The binder covers a mostly helical surface of an anti-sigma factor antagonist from Paracoccaceae, where a hydrophobic patch is bordered by serines, threonines and positively charged side chains. The structures and outcomes described here are predictions from a structural model, plausible but not verified by measurement.

Target sequence: MEFDINASDGATIITVQAARIDAAVAIRFKDLMQEATDGLDGRIILDLTQVDFIDSSGLGAIVASMKQLQPGQKLELASLNTNVDKVFRLTRMDTVFPIHNDIRTAVSSHAG

Starting design, a 75-residue minibinder: SDEEEVRRRLEDLLDFFDELIELLDPEKREAARRIYDKMAEIAKSPDIEELREGYEELSEKIDAVLRALEEESEQ

Computed backbone of the complex, before any changes:
Amino acid sequence: MEFDINASDGATIITVQAARIDAAVAIRFKDLMQEATDGLDGRIILDLTQVDFIDSSGLGAIVASMKQLQPGQKLELASLNTNVDKVFRLTRMDTVFPIHNDIRTAVSSHAG
Amino acid sequence: SDEEEVRRRLEDLLDFFDELIELLDPEKREAARRIYDKMAEIAKSPDIEELREGYEELSEKIDAVLRALEEESEQ
Repeated sequence: MEFDINASDGATIITVQAARIDAAVAIRFKDLMQEATDGLDGRIILDLTQVDFIDSSGLGAIVASMKQLQPGQKLELASLNTNVDKVFRLTRMDTVFPIHNDIRTAVSSHAG
Repeated sequence: SDEEEVRRRLEDLLDFFDELIELLDPEKREAARRIYDKMAEIAKSPDIEELREGYEELSEKIDAVLRALEEESEQ
């Protein structure tokens, strides 16, 4: 699992380069998120375009990454496919995280 | 069956709630673990209405825990 990190219009885009965020990669995910978000300001958009599957450990890793954010950082999500979106709704994750249809929409949003 | 589906949904929420407990500050974990134990017992019930009530209660607890974790990240 690797991250691709790009800046765009005052936001940082973190692209998850893996098909799965599950128990096998949960620790690696948290470590990469901590490294990628350290020292950033403002919006951090997690691009899930490549992600097809997330289990309870993967969801927990995303929440852990939110908890470790510094004041002034905001974690937002983008490009959830149908299966992942359903998991987020059923687990109430959509009540805490701004979720965007795609990166273009996310970047143009004022409150994400 | 409806019972099997509701039970499966409750069990999925329990798995996620278990992950969330480990993210809470230590002073909150004991209370959350007691909620987990209660809901885990309800998940064994043959009564579909008890399962539905358990699902709704756990869903509300998950929402509350997620908000608490969000507030902790803002400190």

At the start, the binder's first and third helices face the target. Binder F16, L20, L23 and L66 cover the patch around target V63 and M93. At its edges, binder E19 hydrogen-bonds to target S57, binder D63 forms a salt bridge with target R92, and binder D25 and E72 pair with target K67. Every edit is to the binder, and each mutant is compared with its parent, the best design up to that point.

## Mutant 1: I62->F

Binder I62, in the third helix, rests against target R92. The I62->F mutant's predicted grip on the target is far looser than the parent's. No reliable bound arrangement emerges, so it is only an inference that the ring is too bulky for this spot.

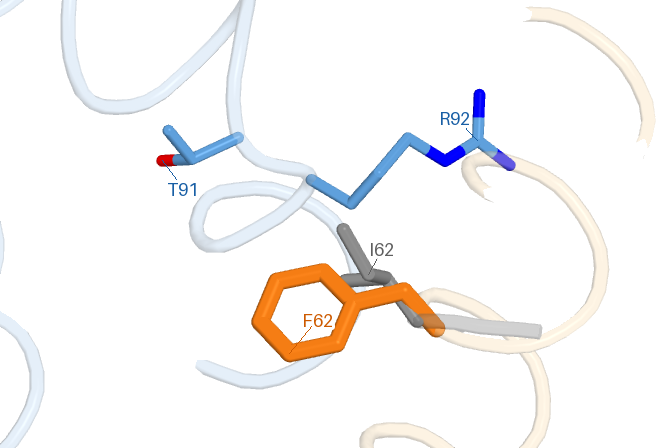
I62->F overlaid on the parent's pose near target T91 and R92, with the old side chain gray, the new one orange and target residues blue. Dashes in these pictures mark polar contacts in a single prediction; the discussion ignores those that don't recur across predictions.

## Mutant 2: S73->L

Binder S73 lies against target K67 near the end of the third helix. S73->L brings a large loss of predicted affinity. The mutant cannot be placed on the target with confidence. A larger, nonpolar side chain may suit this charged edge poorly.

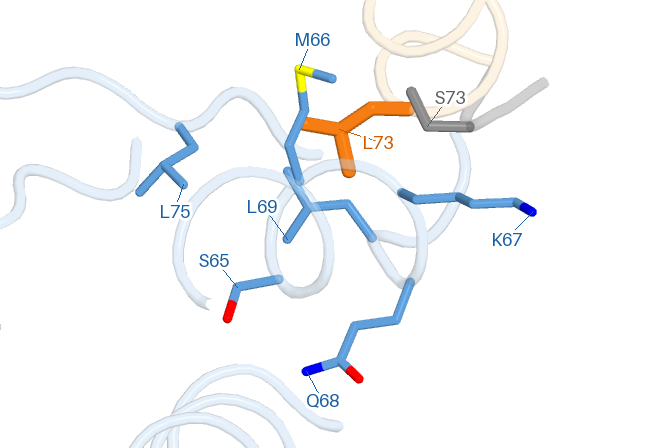
S73->L overlaid on the parent's pose, with target residues including M66, K67 and Q68.

## Mutant 3: L24->F

Binder L24, in the loop after the first helix, only grazes target K67. Introduced here, L24->F is a major setback for predicted binding. Its bound position is uncertain, leaving no contacts to explain the result.

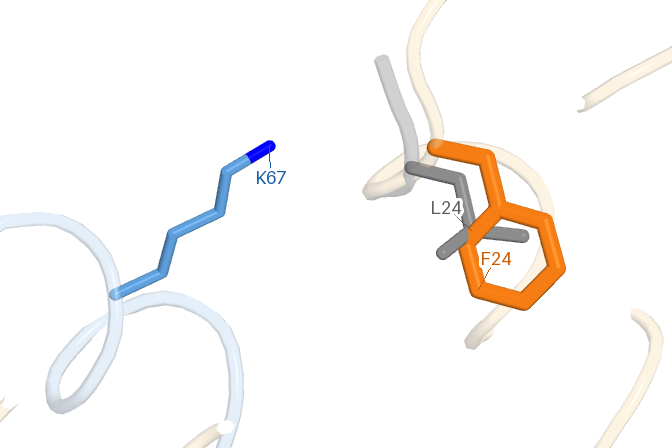
L24->F overlaid on the parent's pose beside target K67.

## Mutant 4: Y55->F

Binder Y55, in the third helix, makes marginal contact with target L90. The Y55->F mutant is predicted to associate more readily than the parent, and the edit is carried forward. F55 has no consistent target contact in this mutant, so contacts do not explain the gain. Removing the hydroxyl may make the ring a better neighbour for the target's leucine, or improve the binder's own packing.

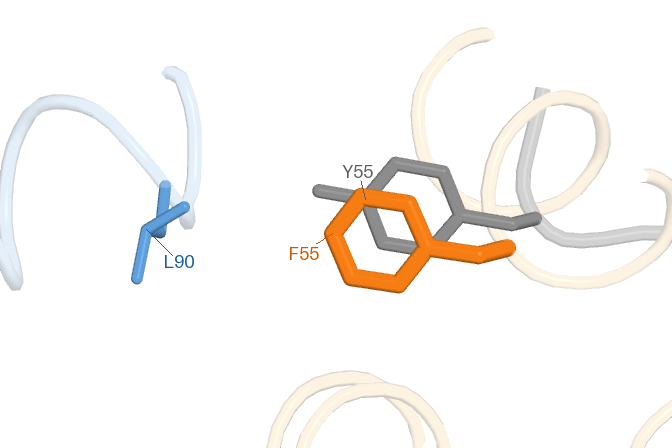
Y55->F shown with target L90.

## Mutant 5: E19->I

Binder E19, in the first helix, touches target S56 and S57 and hydrogen-bonds to the latter. With E19->I, the modelled grip is far looser than before. There is no dependable complex to inspect, but an isoleucine side chain cannot make that hydrogen bond, which is a likely cost.

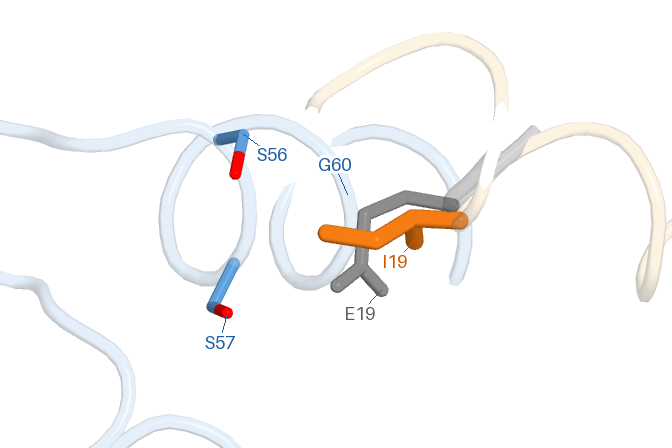
E19->I overlaid on the parent's pose near target S56, S57 and G60.

## Mutant 6: S59->Q

Binder S59, in the third helix, just brushes target R92. On the parent carrying Y55->F, S59->Q gives a large loss of predicted affinity. The model finds no convincing placement for this mutant, and the cause is unclear.

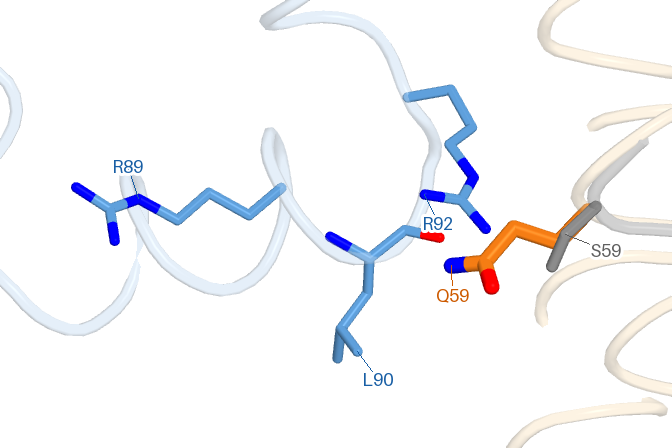
S59->Q overlaid on the parent's pose near target R89, L90 and R92.

## Mutant 7: E70->K

Binder E70, in the third helix, lies across target M66 and V96. In this binder, E70->K is an improvement for predicted binding, and the parent becomes Y55->F + E70->K. Lysine keeps that packing and adds a hydrogen bond to the backbone of target V96, although binder E72 loses its salt bridge to target K67. Lysine probably fits because its hydrocarbon stem covers nonpolar surface while its amine, unlike a carboxylate, can donate to a backbone carbonyl.

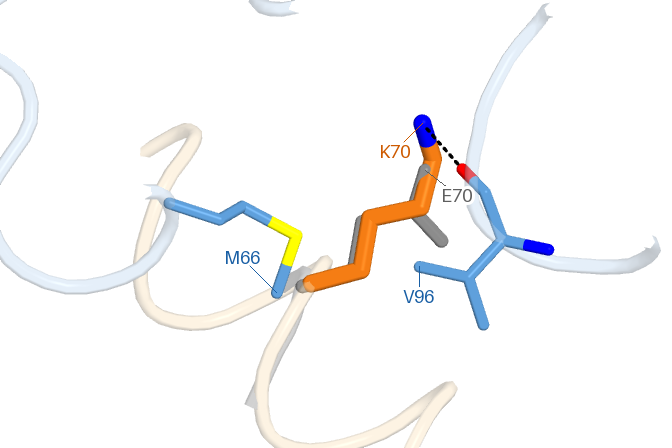
E70->K shown with target M66 and V96.

## Mutant 8: E56->R

Binder E56 sits in the third helix without any lasting target contact. The E56->R mutant is expected to associate about as readily as the parent and is not kept. Arginine also stays clear of the target, which probably explains why reversing the charge matters little.

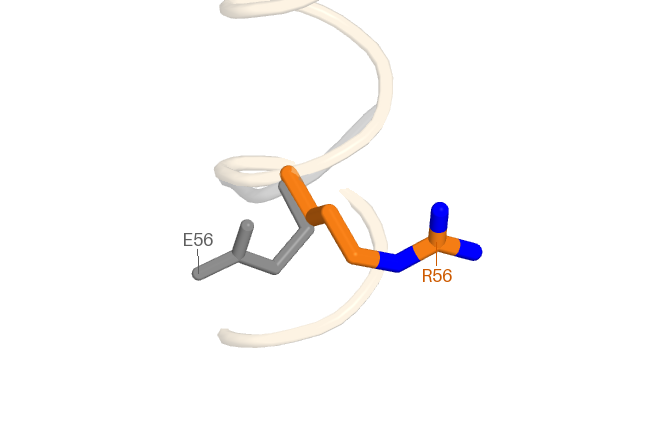
E56->R, with no target residue near enough to be drawn.

## Mutant 9: E19->I

This edit returns on the parent that now carries K70, where binder E19 still touches target S56 and hydrogen-bonds to target S57. The mutant's computed grip is looser than the parent's. I19 keeps only the contact with target S56, and binder F16 slips off target V63. Binder D25 and E72 regain salt bridges to target K67, but these apparently cannot offset the missing hydrogen bond and packing.

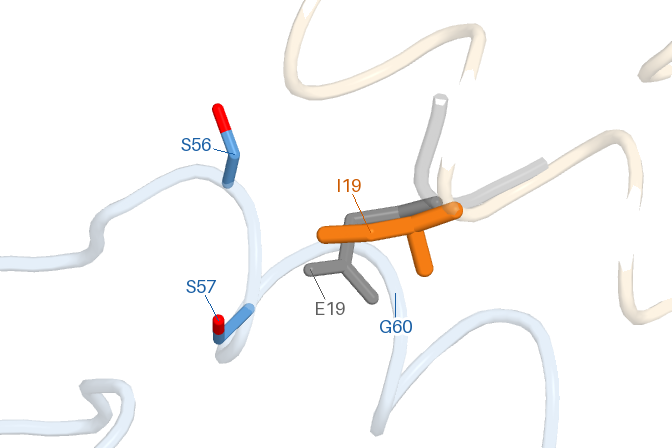
E19->I shown with target S56, S57 and G60.

## Mutant 10: D15->S

Binder D15, in the first helix, skims target S56. D15->S leaves predicted affinity roughly at parity, so the parent stands. Serine makes the same glancing contact, suggesting that the negative charge contributes little here.

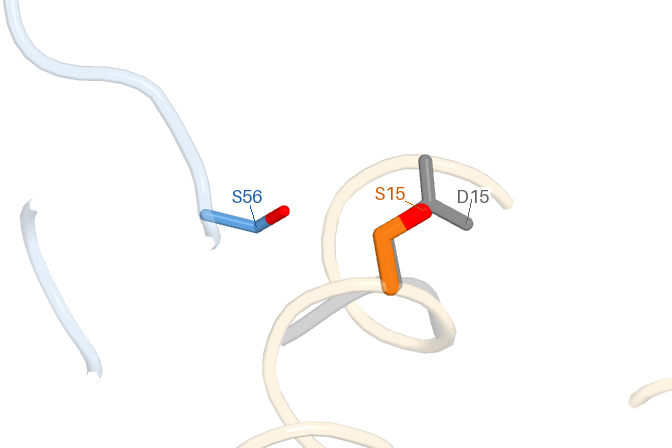
D15->S shown with target S56.

## Mutant 11: E19->D

This edit keeps the charge of binder E19 but shortens the side chain that reaches target S56 and S57. E19->D is a severe setback for modelled binding. Aspartate scarcely meets either serine and loses the hydrogen bond, while binder D25 and E72 pair with target K67 again. Charge alone seems insufficient without glutamate's reach.

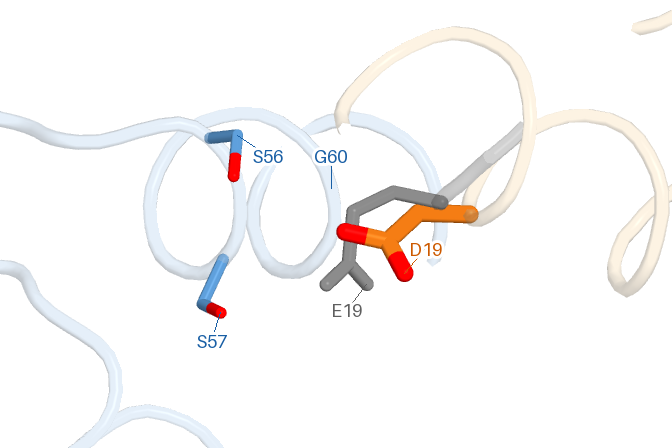
E19->D shown with target S56, S57 and G60.

## Mutant 12: L66->V

Binder L66, in the third helix, nestles among target V63, R92, M93 and V96. The L66->V mutant is predicted to associate less readily than the parent. Valine keeps the hydrophobic partners but no longer reaches target R92.

Elsewhere, binder L23 loses its backbone hydrogen bond to target K67, and binder E19 and K70 lose packing against target S56 and V96 respectively. Binder R67 gains hydrogen bonding to target T95, and binder F16 meets target G60. The shorter side chain probably underfills the site, letting the interface settle less favorably.

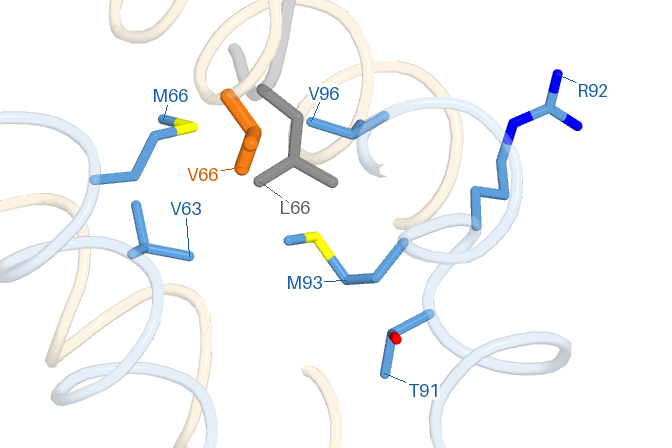
L66->V shown with target residues including V63, R92, M93 and V96.

## Mutant 13: E19->G

Glycine removes the binder side chain that contacts target S56 and S57. The E19->G mutant's predicted hold on the target is looser than before. G19 makes no stable contact, so the missing hydrogen bond to target S57 is a likely cause shared with isoleucine and aspartate. The contacts do not explain why aspartate fares worse than glycine.

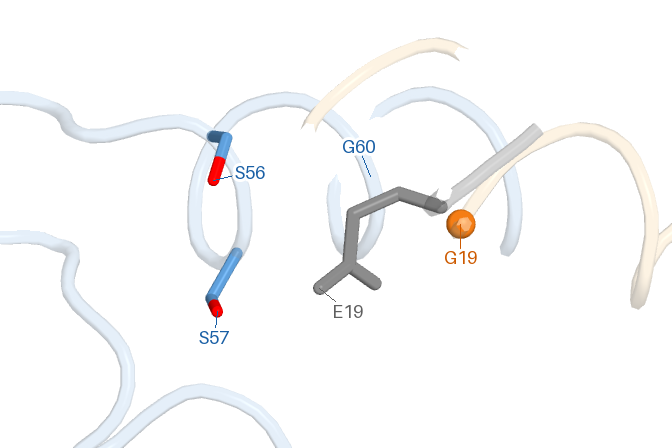
E19->G shown with target S56, S57 and G60.

## Mutant 14: L13->V

Binder L13, in the first helix, leans on target T91. L13->V yields about the same predicted affinity and is not adopted. Valine touches target L90 instead, apparently exchanging one modest contact for another of similar value.

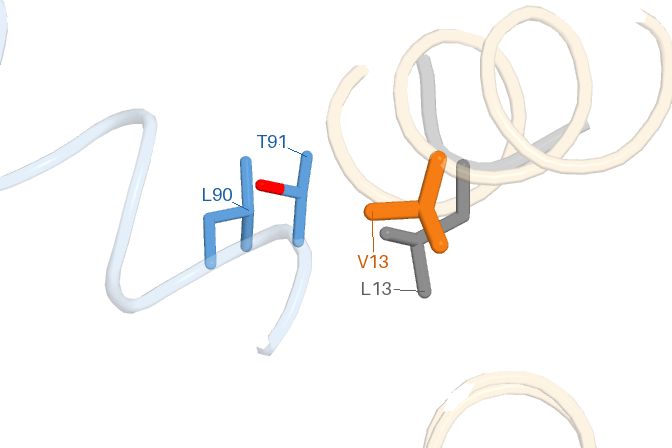
L13->V shown with target L90 and T91.

## Mutant 15: D25->R

Binder D25, a loop residue, pairs with target K67 in the starting design but has no persistent contact in the parent. D25->R is an essentially neutral change for predicted binding and is set aside. Arginine finds no regular partner either, and may simply point into solvent.

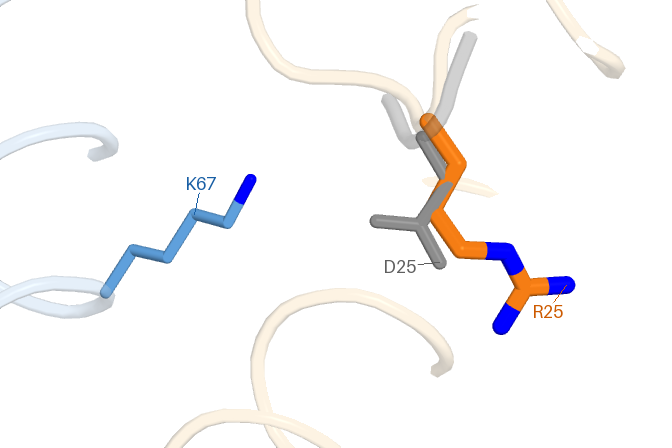
D25->R shown with target K67.

## Mutant 16: R67->H

Binder R67, in the third helix, lightly touches target T95. The R67->H mutant is computed to associate about as readily as the parent, which is retained. Histidine hydrogen-bonds to the backbone of target T95 and sits against target T95 and V96. These added contacts bring no clear benefit, perhaps because burying polar groups has a cost of its own.

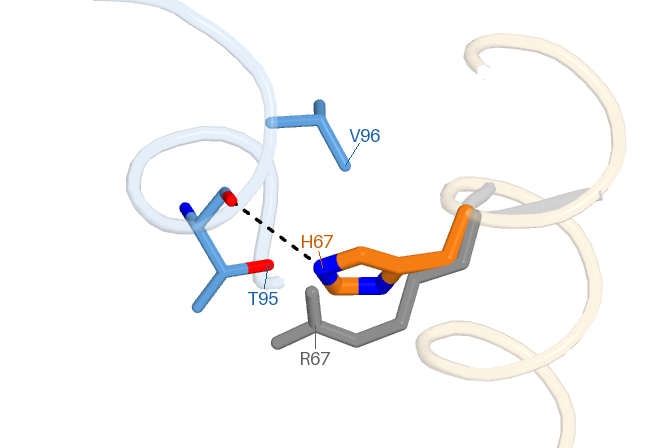
R67->H shown with target T95 and V96.

## Mutant 17: L66->N

This edit puts a polar amide where binder L66 meets target V63, R92, M93 and V96. The mutant's modelled grip is far looser than the parent's. Asparagine hydrogen-bonds to the backbone of target T91, but of its old partners keeps only target V96.

Binder F16 leaves target V63, binder K70 leaves target M66, and binder D63 loses its hydrogen bond to target T95, while binder D25 and E72 regain their bridges to target K67. Together with the valine result, this suggests that the site needs both leucine's length and its hydrophobicity.

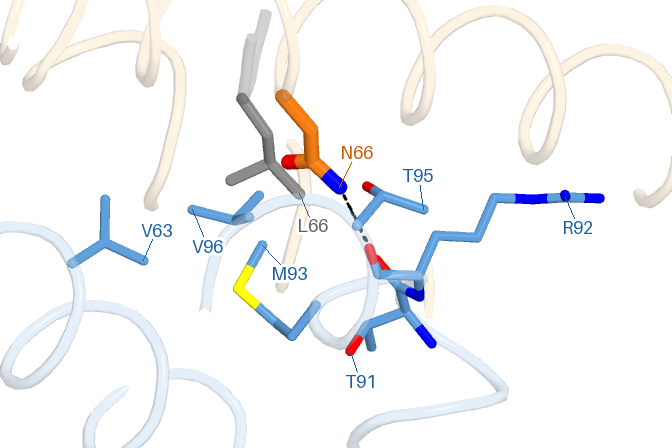
L66->N shown with target V63, T91, R92, M93, T95 and V96.

## Mutant 18: F16->M

Binder F16, in the first helix, spreads its ring over target L59, V63, T91 and M93. F16->M causes a large loss of predicted affinity. Methionine keeps these partners except target V63, and binder E19 stops packing against target S56 and S57. Restored salt bridges from binder D25 and E72 to target K67 do not rescue it. A flexible chain probably fills this patch less well than a broad, rigid ring.

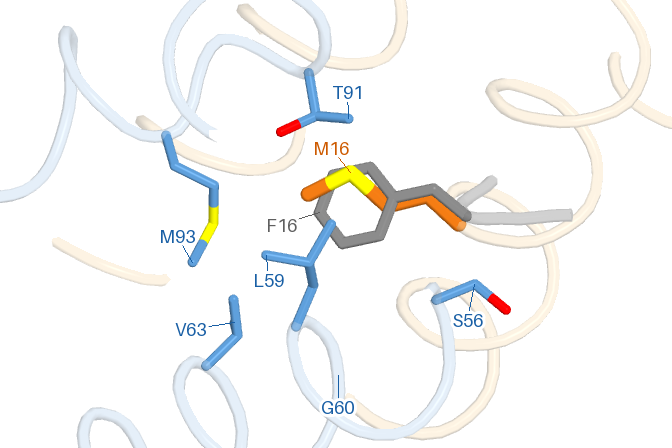
F16->M shown with target residues including L59, V63, T91 and M93.

## Mutant 19: S59->Q

Binder S59, still only brushing target R92, is now edited on the Y55->F + E70->K parent. Introduced here, S59->Q is an improvement for predicted binding and is carried forward. Glutamine hydrogen-bonds to the backbone of target L90 and lies along target R92. Binder E72 recovers its salt bridge to target K67, while binder E19 loses its packing against target S56.

The longer side chain likely spans a gap that serine cannot. Reach is not the whole explanation, since the same edit fares very poorly in mutant 6. The two differ only by E70->K, so the benefit depends on that edit, which may steady the third helix on the target.

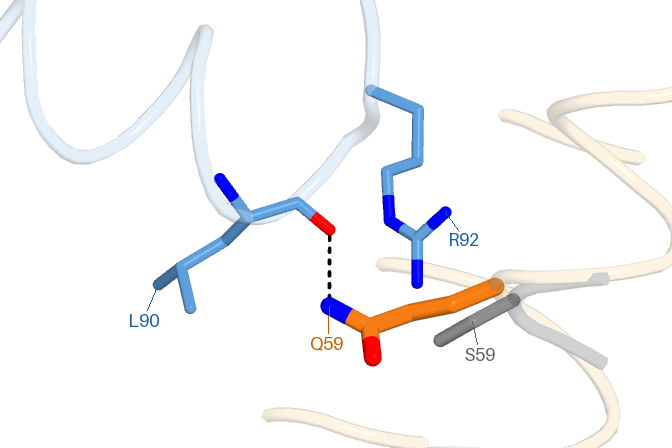
S59->Q shown with target L90 and R92.

## The resulting design

The best design is Y55->F + S59->Q + E70->K. It is predicted to bind far better than the start, with a confidently modelled interface in which binder F55 now rests on target L90.

Final sequence: SDEEEVRRRLEDLLDFFDELIELLDPEKREAARRIYDKMAEIAKSPDIEELREGFEELQEKIDAVLRALKEESEQ

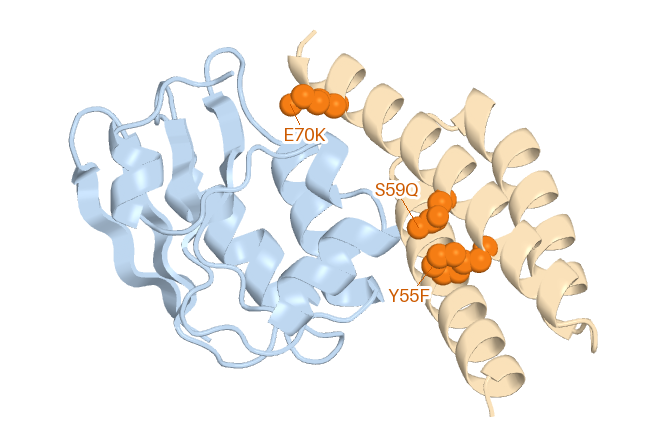
The whole final complex, with the target pale blue, the binder pale orange and the side chains that differ from the start as orange spheres.

## What this target wants

The predictions favor a well-filled hydrophobic centre, with an aromatic ring at binder position 16 and leucine at 66 covering target V63 and M93. Around it, they favor polar side chains long enough to make specific hydrogen bonds: binder E19 to target S57, binder K70 to the backbone of target V96 and, with K70 present, binder Q59 to the backbone of target L90. Phenylalanine is preferred to tyrosine at binder position 55.

The edits tried at binder positions 13, 15, 25, 56 and 67 make little predicted difference, and salt bridges to target K67 do not appear to compensate for a weakened centre. The predictions argue against smaller or more polar residues at binder positions 16 and 66, and against shortening binder E19 or making it nonpolar. They also disfavor added hydrophobic bulk at binder positions 24, 62 and 73, though each of those warnings rests on a single edit to the starting design.